A helical methionine lay at the heart of this site, flanked by further helix residues and the edge of a strand. The target was an ABM domain-containing protein from Halieaceae, and the binder an antibody Fv, numbered sequentially along each chain. Every structure and binding change was predicted by computer, not measured in the lab.

Target: MIIVTGTIESSEESIEAIKGAIAELEQATRAEEGCIDYVFSVELSRPDCIRIAEKWASKEALMAHMGQPHMATFQQAIAEHPPKSLDLKFFEAEETSLG

Starting design: VH: EVQLVESGGGLVQPGGSLRLSCAASGFIIRFSYIHWVRQAPGKGLEWVAGIDVRKGDTYYADSVKGRFTISADTSKNTAYLQMNSLRAEDTAVYYCARDLFFGIGLLDYWGQGTLVTVSS VL: DIQMTQSPSSLSASVGDRVTITCRASQFDKDAYVAWYQQKPGKAPKLLIYGASNLYSGVPSRFSGSGSGTDFTLTISSLQPEDFATYYCQQDYDGRLTFGQGTKVEIK

Structure prediction before any mutation:
Amino acid sequence: MIIVTGTIESSEESIEAIKGAIAELEQATRAEEGCIDYVFSVELSRPDCIRIAEKWASKEALMAHMGQPHMATFQQAIAEHPPKSLDLKFFEAEETSLG
Amino acid sequence: EVQLVESGGGLVQPGGSLRLSCAASGFIIRFSYIHWVRQAPGKGLEWVAGIDVRKGDTYYADSVKGRFTISADTSKNTAYLQMNSLRAEDTAVYYCARDLFFGIGLLDYWGQGTLVTVSS
Amino acid sequence: DIQMTQSPSSLSASVGDRVTITCRASQFDKDAYVAWYQQKPGKAPKLLIYGASNLYSGVPSRFSGSGSGTDFTLTISSLQPEDFATYYCQQDYDGRLTFGQGTKVEIK
Repeated sequence: MIIVTGTIESSEESIEAIKGAIAELEQATRAEEGCIDYVFSVELSRPDCIRIAEKWASKEALMAHMGQPHMATFQQAIAEHPPKSLDLKFFEAEETSLG
Repeated sequence: EVQLVESGGGLVQPGGSLRLSCAASGFIIRFSYIHWVRQAPGKGLEWVAGIDVRKGDTYYADSVKGRFTISADTSKNTAYLQMNSLRAEDTAVYYCARDLFFGIGLLDYWGQGTLVTVSS
Repeated sequence: DIQMTQSPSSLSASVGDRVTITCRASQFDKDAYVAWYQQKPGKAPKLLIYGASNLYSGVPSRFSGSGSGTDFTLTISSLQPEDFATYYCQQDYDGRLTFGQGTKVEIK
């Protein structure tokens, strides 16, 4: 399983401008084979900051995602309303239990 | 619309220098990998250099390491290839290409290329 | 260094033929993925296949990719006149890219 965590630093104005594009990206991505979880959230204490959380069944599924048309569409929206920074981290992981 | 436009190619003598530019539009290079790939006349594609613009990490083919420097200016949305100590075997069309943010070797957009000729 | 060896280096085929091009990596890397590009004379390459088997947007469905480990294949199920080109495989490992030497496809 692949876990993706991310942080986008932007502005409230830019986030408002791309909310529709984010919603479309989330909907299309959640329909992809191997997408377990895919969400962008605004931080409650930092309304100009987005947190990204993703779960993918495999590295192959994440790879297939990177070339999808909805990714290209989202990148156009980002170019029109560029964030200040973007950080993504990738983890190979297994779900576990505490008992 | 994503575009990459190379410039700066030309005729240069062995031992000379050139700087190539790759002007990007329709995306932000700050969050991308940019690669230079060359093709000598009648030959195949050869990767030359890459940069993770966000982190500033650079990568070079052994054939150019120590002579070429890849860089980017995010304020101009432009990548560069500084080529020093040029040799006849560096004669090629030089393409710049975008690798997606993840840097997985998915070169989805390429420029038209700029010709570098190294000849005495 | 990973080397990518394509076979054949050239071929001639008729419109409608099934064409298969192979690409072999010199060593196995579980984190390595293969992309395939088409290049016509005087033009920049175009991405066809990424991640060994994923068809890039806008690429005709007659193109397909397969393979894993060290052996990868590009297939054109029914060759068309516009498929006259040179085809390259490419692998990425840790930010370094390697291209195969190319396969020229000529239409009879």

Each round mutated the template, meaning the best design so far.

## Round 1

Heavy-chain R30->Q + R98->H + L100->Y changed residues that, respectively, grazed target P83 and K84, hydrogen-bonded to Q75, and brushed M66. Predicted binding was stronger than in the starting design, and the variant became the template. Heavy-chain Q30 and H98 made only light contact, but Y100 packed on target M66 and Q75 and hydrogen-bonded to the M66 backbone. Tyrosine's ring and hydroxyl plausibly helped, though their effect was not isolated.

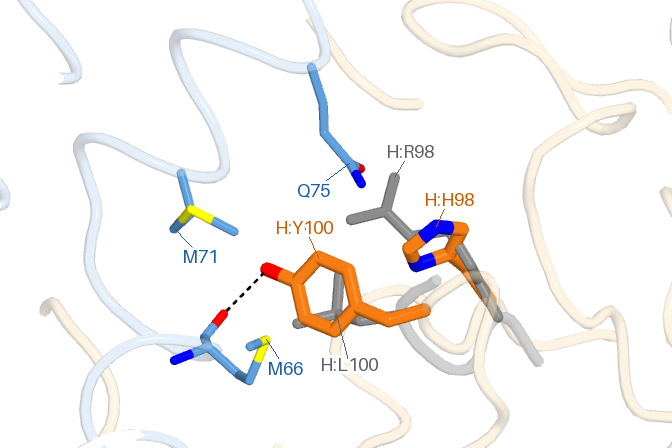
Heavy-chain L100->Y and R98->H near target M66, M71 and Q75, with old side chains gray, new ones orange and target residues blue. The close-ups each come from a single predicted structure, whose polar contacts are dashed; some don't hold up in repeat predictions, and the text doesn't count them.

## Round 2

Heavy-chain I28->Y + F31->D came with light-chain Y33->T + Y50->I. The heavy-chain pair had covered target A79, P82, P83, S85 and L86, while the tyrosines lined the helix between K59 and G67. Predicted affinity was far lower than the template's. No reliable pose emerged, perhaps because aromatic packing was removed at both ends of the site.

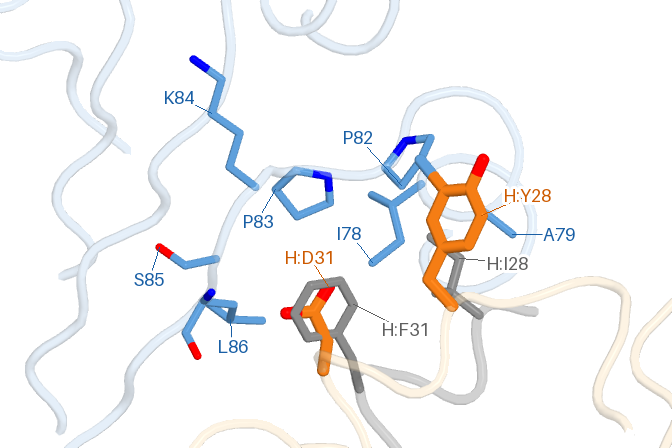
Heavy-chain F31->D and I28->Y beside target A79, P82, P83, S85 and L86.

## Round 3

Heavy-chain L106->V + light-chain Y56->F altered a leucine resting on target M66 and a tyrosine skimming G67. The pair was expected to weaken the complex and was dropped. Light-chain F56 still skimmed target G67, but heavy-chain V106 made no stable contact, suggesting valine was too short to reach the methionine.

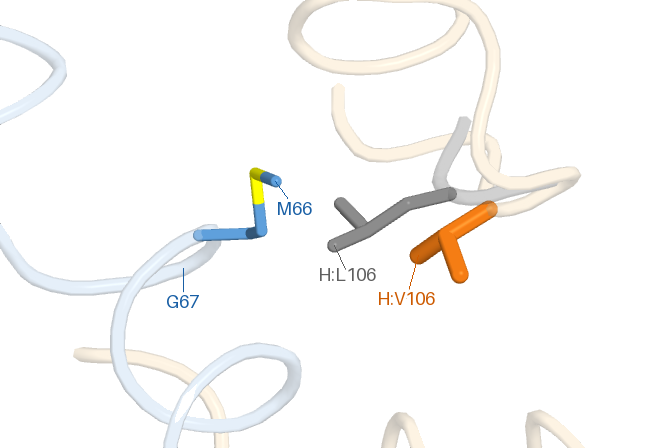
Heavy-chain L106->V near target M66 and G67.

## Round 4

Heavy-chain R54->H + L106->F replaced a salt bridge to target D87 and the leucine on M66. When modeled, the complex was about as stable as before, and the template stayed. Heavy-chain H54 hydrogen-bonded to the target L86 backbone, while F106 only grazed M63 and M66. The salt bridge appeared replaceable.

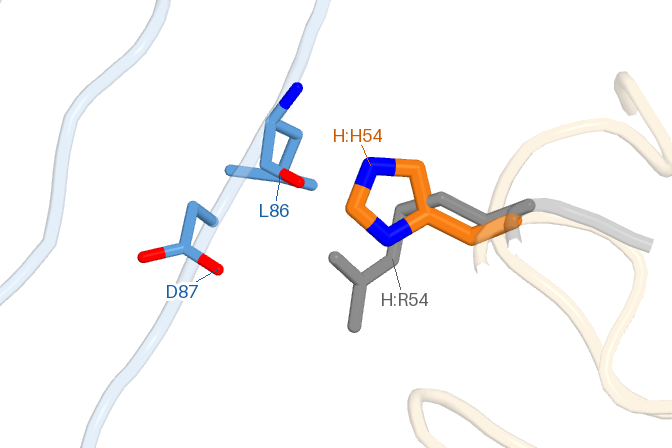
Heavy-chain R54->H beside target L86 and D87.

## Round 5

Heavy-chain F102->Y was combined with light-chain D31->E + Y50->N. The phenylalanine had packed on target M66, L88 and F90, the aspartate had paired with K59, and the tyrosine had covered A64 and G67 while bonding to the A64 backbone. Computed binding was much weaker than the template's. Heavy-chain Y102 left target M66 and gained backbone bonds to L86 and L88, and light-chain E31 kept the salt bridge. Light-chain N50 bonded to the target M63 backbone but lost the ring's packing, a possible cause.

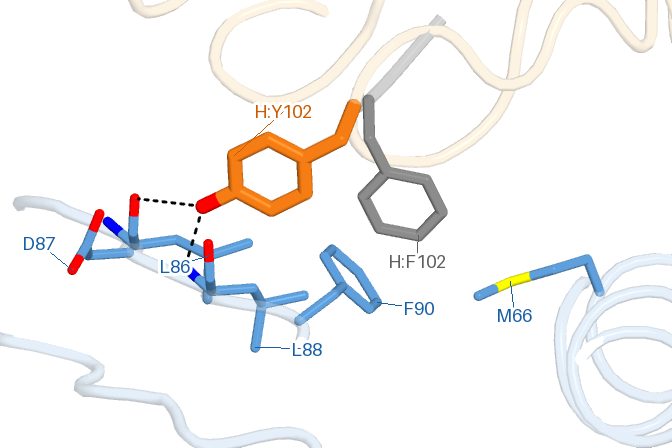
Heavy-chain F102->Y among target M66, L86, D87, L88 and F90.

## Round 6

Heavy-chain R54->Q + light-chain S53->K changed the arginine paired with target D87 and a serine with no stable contact. The mutations were predicted to help and entered the template. Heavy-chain Q54 hydrogen-bonded to the target L86 backbone, and light-chain K53 just reached E60. An amide suits a strand edge and lysine complements glutamate, so either could have contributed.

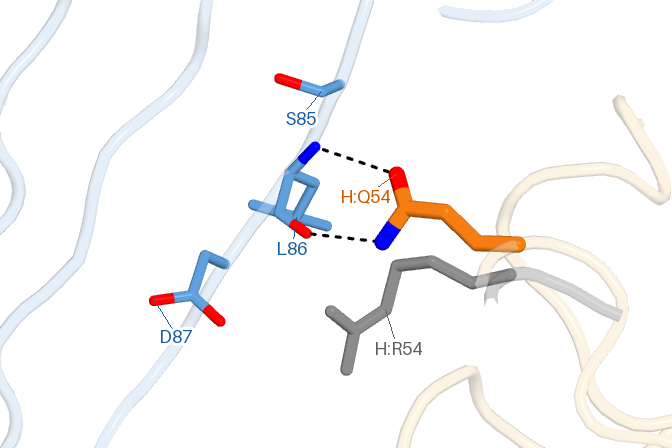
Heavy-chain R54->Q beside target S85, L86 and D87.

## Round 7

Heavy-chain G26->L + F102->I joined light-chain Y50->V + G51->P. The glycines had brushed target Q76 and A79, and M63, respectively; the aromatics had covered M66, L88 and F90, and A64 and G67. Modeled binding was far weaker than in the template. Light-chain P51 packed on target M63, but V50 lost contact and the K59 salt bridge disappeared. Heavy-chain I102 lost target L88, and L26 made only glancing contacts. Losing the tyrosine may again have mattered.

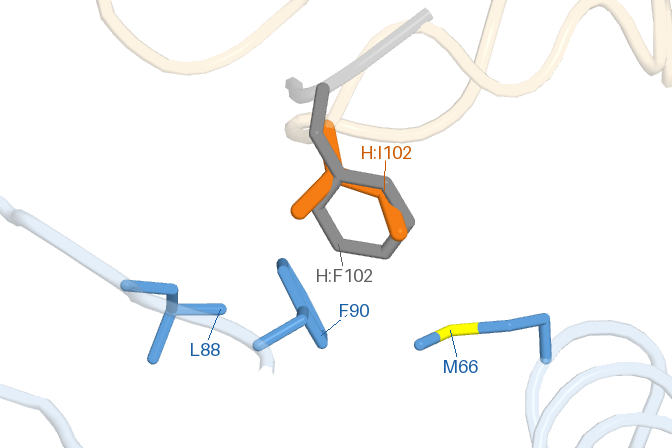
Heavy-chain F102->I near target M66, L88 and F90.

## Round 8

Heavy-chain I28->V + F102->L + I104->M altered residues packing, respectively, on target A79 and P82, on M66, L88 and F90, and on M63 and M66. Computed affinity fell far below the template's. Heavy-chain V28 kept only target A79, M104 kept only M63, and L102 disengaged. All were still hydrophobic, so shape and reach were the likely problem.

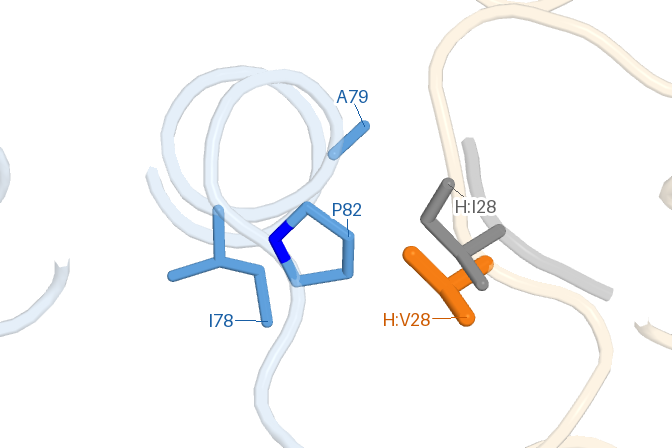
Heavy-chain I28->V near target I78, A79 and P82.

## Round 9

Heavy-chain Y100->W + Y109->T accompanied light-chain Y50->L + Y56->K. In that order, the tyrosines had gripped target M66, grazed A72, covered A64 and G67, and grazed G67. The set was expected to weaken the complex greatly and was discarded. Heavy-chain W100 packed on target Q75 instead, light-chain L50 only brushed the helix, and the other two lost contact. The vanished backbone bonds to target M66 and A64 probably contributed.

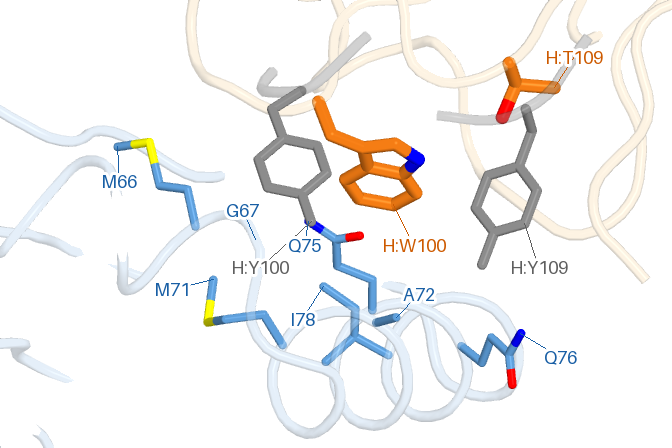
Heavy-chain Y100->W and Y109->T near target M66, M71, A72 and Q75.

## Round 10

Heavy-chain I28->L + F102->G + I104->P came with light-chain G95->H. The isoleucines had packed on target A79 and P82, and on M63 and M66; the phenylalanine lay on M66, L88 and F90, and the glycine had no stable contact. In the model the complex was stabilized, making this the template. Heavy-chain L28 and P104 kept their predecessors' partners, G102 merely grazed target F90, and light-chain H95 stayed clear. The contacts did not explain the gain, although glycine and proline may have favored a better loop shape.

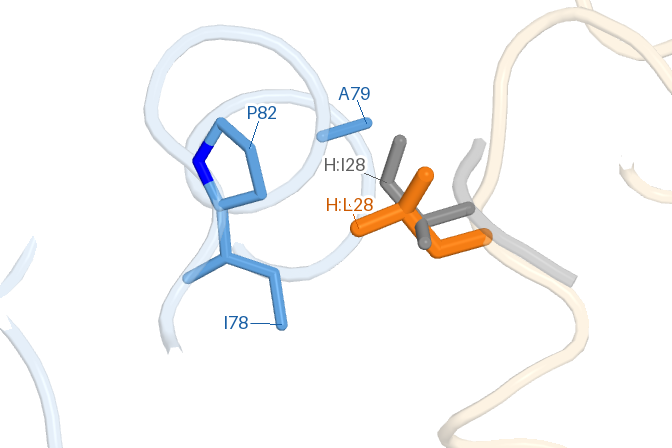
Heavy-chain I28->L near target I78, A79 and P82.

## Round 11

Heavy-chain Q30->D + S32->I + H98->L joined light-chain Y50->V. In this template, heavy-chain Q30 bonded to the target K84 backbone, S32 brushed Q75 and H98 bonded to it, while light-chain Y50 held A64 and G67. Predicted binding was far weaker, and the template stood. No dependable pose was found, possibly because several hydrogen-bonding side chains went at once.

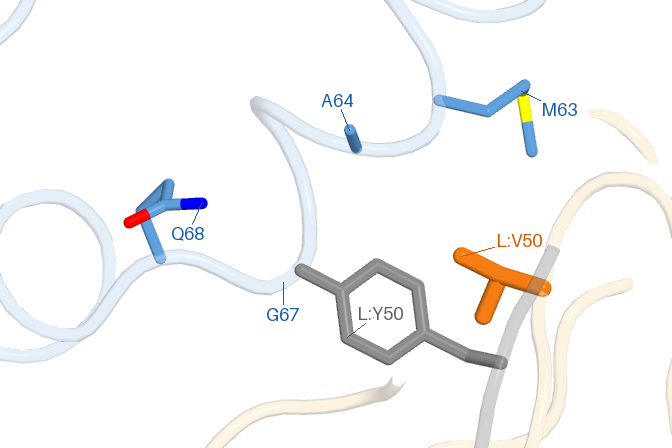
Light-chain Y50->V beside target M63, A64, G67 and Q68.

## Round 12

Heavy-chain H98->R + Y100->L + light-chain N54->I changed residues contacting target Q75, M71 and A64, respectively. The combination was predicted to hurt badly and was dropped. Heavy-chain R98 kept the hydrogen bond, L100 moved to target M66, and light-chain I54 added M63. Heavy-chain F27 and F101 lost target Q75 and L86, suggesting that the tyrosine had helped position its neighbors.

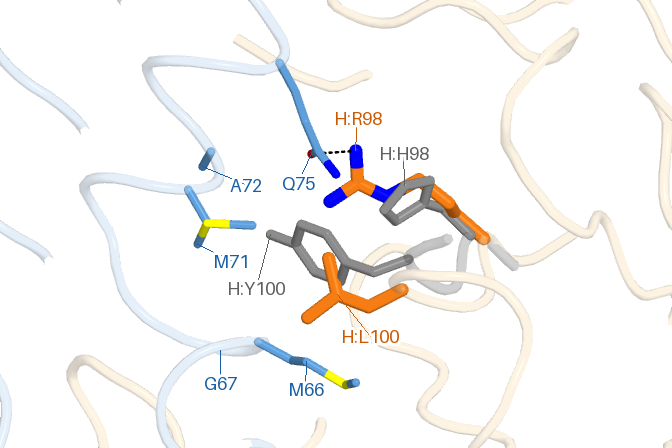
Heavy-chain Y100->L and H98->R near target M66, M71 and Q75.

## Round 13

Heavy-chain S32->I + Y100->L + light-chain N54->I replaced a light touch on target Q75 and packing on M71 and A64. Modeled binding was much weaker than in the template. Heavy-chain I32 still only brushed target Q75, L100 packed on M71 and Q75, and light-chain I54 on M63 and A64. Heavy-chain F101 again lost target L86, so reaching M71 was apparently insufficient.

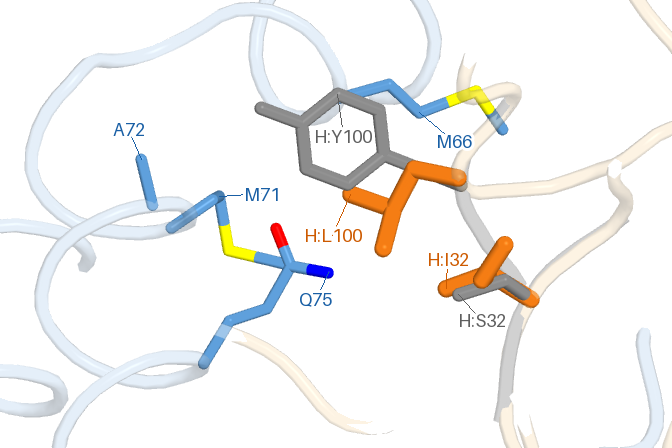
Heavy-chain Y100->L and S32->I near target M66, M71 and Q75.

## Round 14

Heavy-chain F31->S + L106->I came with light-chain D31->A + G51->T. The heavy-chain pair had packed on target P83, S85 and L86, and on M66; the light-chain pair only grazed K59 and M63. Predicted affinity was far below the template's. The pose was too uncertain to read, but serine seemed a poor substitute for a ring against proline and leucine.

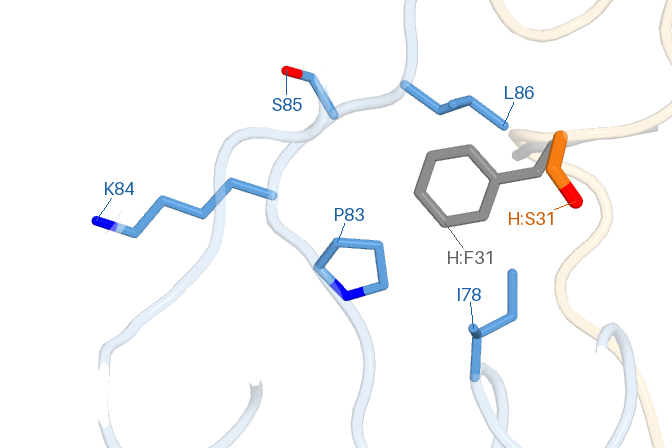
Heavy-chain F31->S, laid onto the earlier design's pose, near target P83, S85 and L86.

## Round 15

Heavy-chain G26->F + F31->G + G102->D joined light-chain Y56->F. The phenylalanine had covered target P83, S85 and L86, while the others merely brushed Q76, A79, F90 and G67. These mutations were expected to weaken the complex sharply and were not kept. Again there was no trustworthy pose, as in every round that removed heavy-chain F31, which pointed to that ring as an anchor.

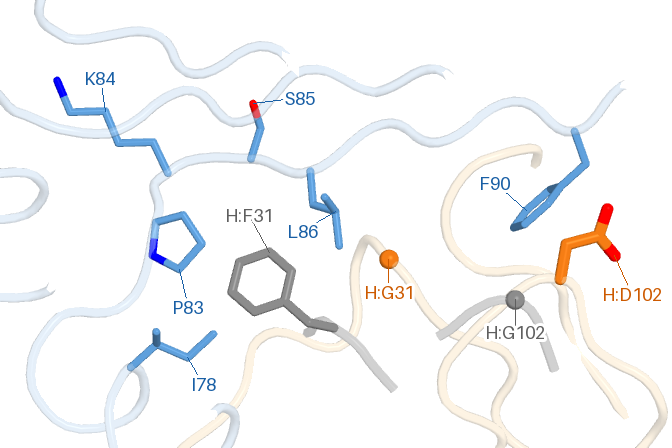
Heavy-chain F31->G and G102->D near target P83, S85, L86 and F90.

## Round 16

Heavy-chain H98->R + Y100->L + G103->L changed the contacts with target Q75 and M71, plus a glycine with no stable partner. The modeled complex was strongly destabilized, leaving the template in place. Heavy-chain L103 reached target M66 and L100 lay on Q75, but R98 and F27 lost Q75, and F101 lost L86 and L88. The loop had probably shifted.

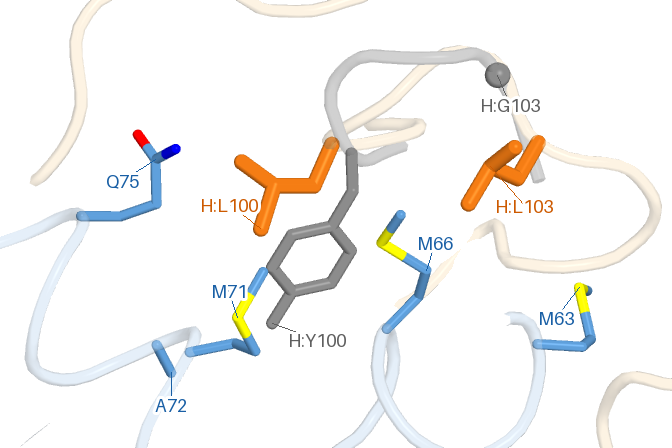
Heavy-chain Y100->L and G103->L near target M63, M66, M71 and Q75.

## Round 17

Heavy-chain Y100->L + G103->L + light-chain N54->I replaced the tyrosine on target M71, the same glycine, and the asparagine on A64. Computed binding was far weaker than the template's. Both leucines packed on target M66, and light-chain I54 added M63, yet the extra packing did not compensate. Heavy-chain Y100->L, common to this round and rounds 12, 13 and 16, was the likeliest cause.

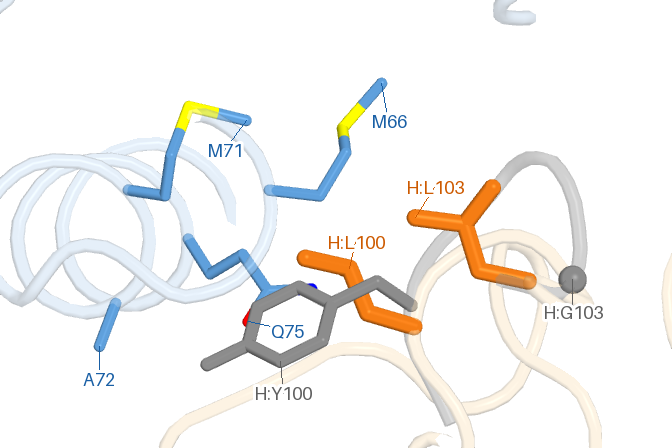
Heavy-chain Y100->L and G103->L near target M66, M71 and Q75.

## The resulting design

The best design came from round 10, with a confident interface and far better predicted binding than the start. It carried heavy-chain I28->L + R30->Q + R54->Q + R98->H + L100->Y + F102->G + I104->P and light-chain S53->K + G95->H.

Final design: VH: EVQLVESGGGLVQPGGSLRLSCAASGFLIQFSYIHWVRQAPGKGLEWVAGIDVQKGDTYYADSVKGRFTISADTSKNTAYLQMNSLRAEDTAVYYCAHDYFGGPGLLDYWGQGTLVTVSS VL: DIQMTQSPSSLSASVGDRVTITCRASQFDKDAYVAWYQQKPGKAPKLLIYGAKNLYSGVPSRFSGSGSGTDFTLTISSLQPEDFATYYCQQDYDHRLTFGQGTKVEIK

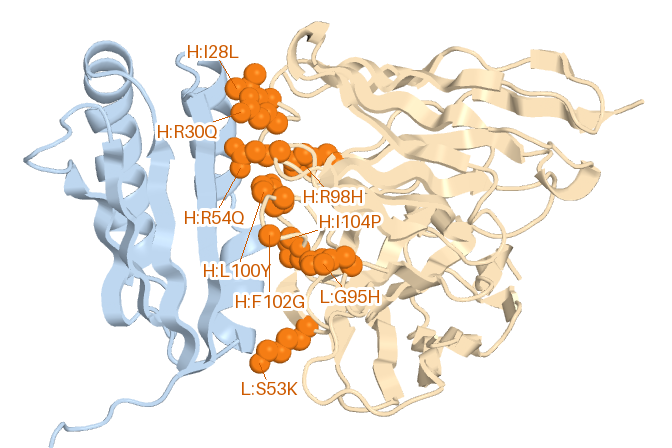
The whole final complex, with the target pale blue, the binder pale orange and side chains that differ from the start as orange spheres.

## What the target wanted

Along the helices, the predictions favored tyrosine at heavy-chain 100, near target M66 and M71, and at light-chain 50, over A64 and G67. Heavy-chain P104 and L106 gave nonpolar cover to target M66, H98 hydrogen-bonded to Q75, and light-chain K53 formed a salt bridge with E60.

Toward the strand, they favored phenylalanine at heavy-chain 31 against target P83, S85 and L86, supported by heavy-chain F101 on L86 and L88 and by heavy-chain L28 on A79 and P82. Glutamines at heavy-chain 30 and 54 suited the target K84 and L86 backbone. Neither the salt bridge to target D87 nor a large side chain at heavy-chain 102 appeared necessary.

The predictions argued against replacing heavy-chain F31, heavy-chain Y100 or light-chain Y50, shortening heavy-chain L106, or adding hydrophobic bulk at their expense. Because mutations always came in groups, these preferences remained inferences, firmest where the same pattern recurred.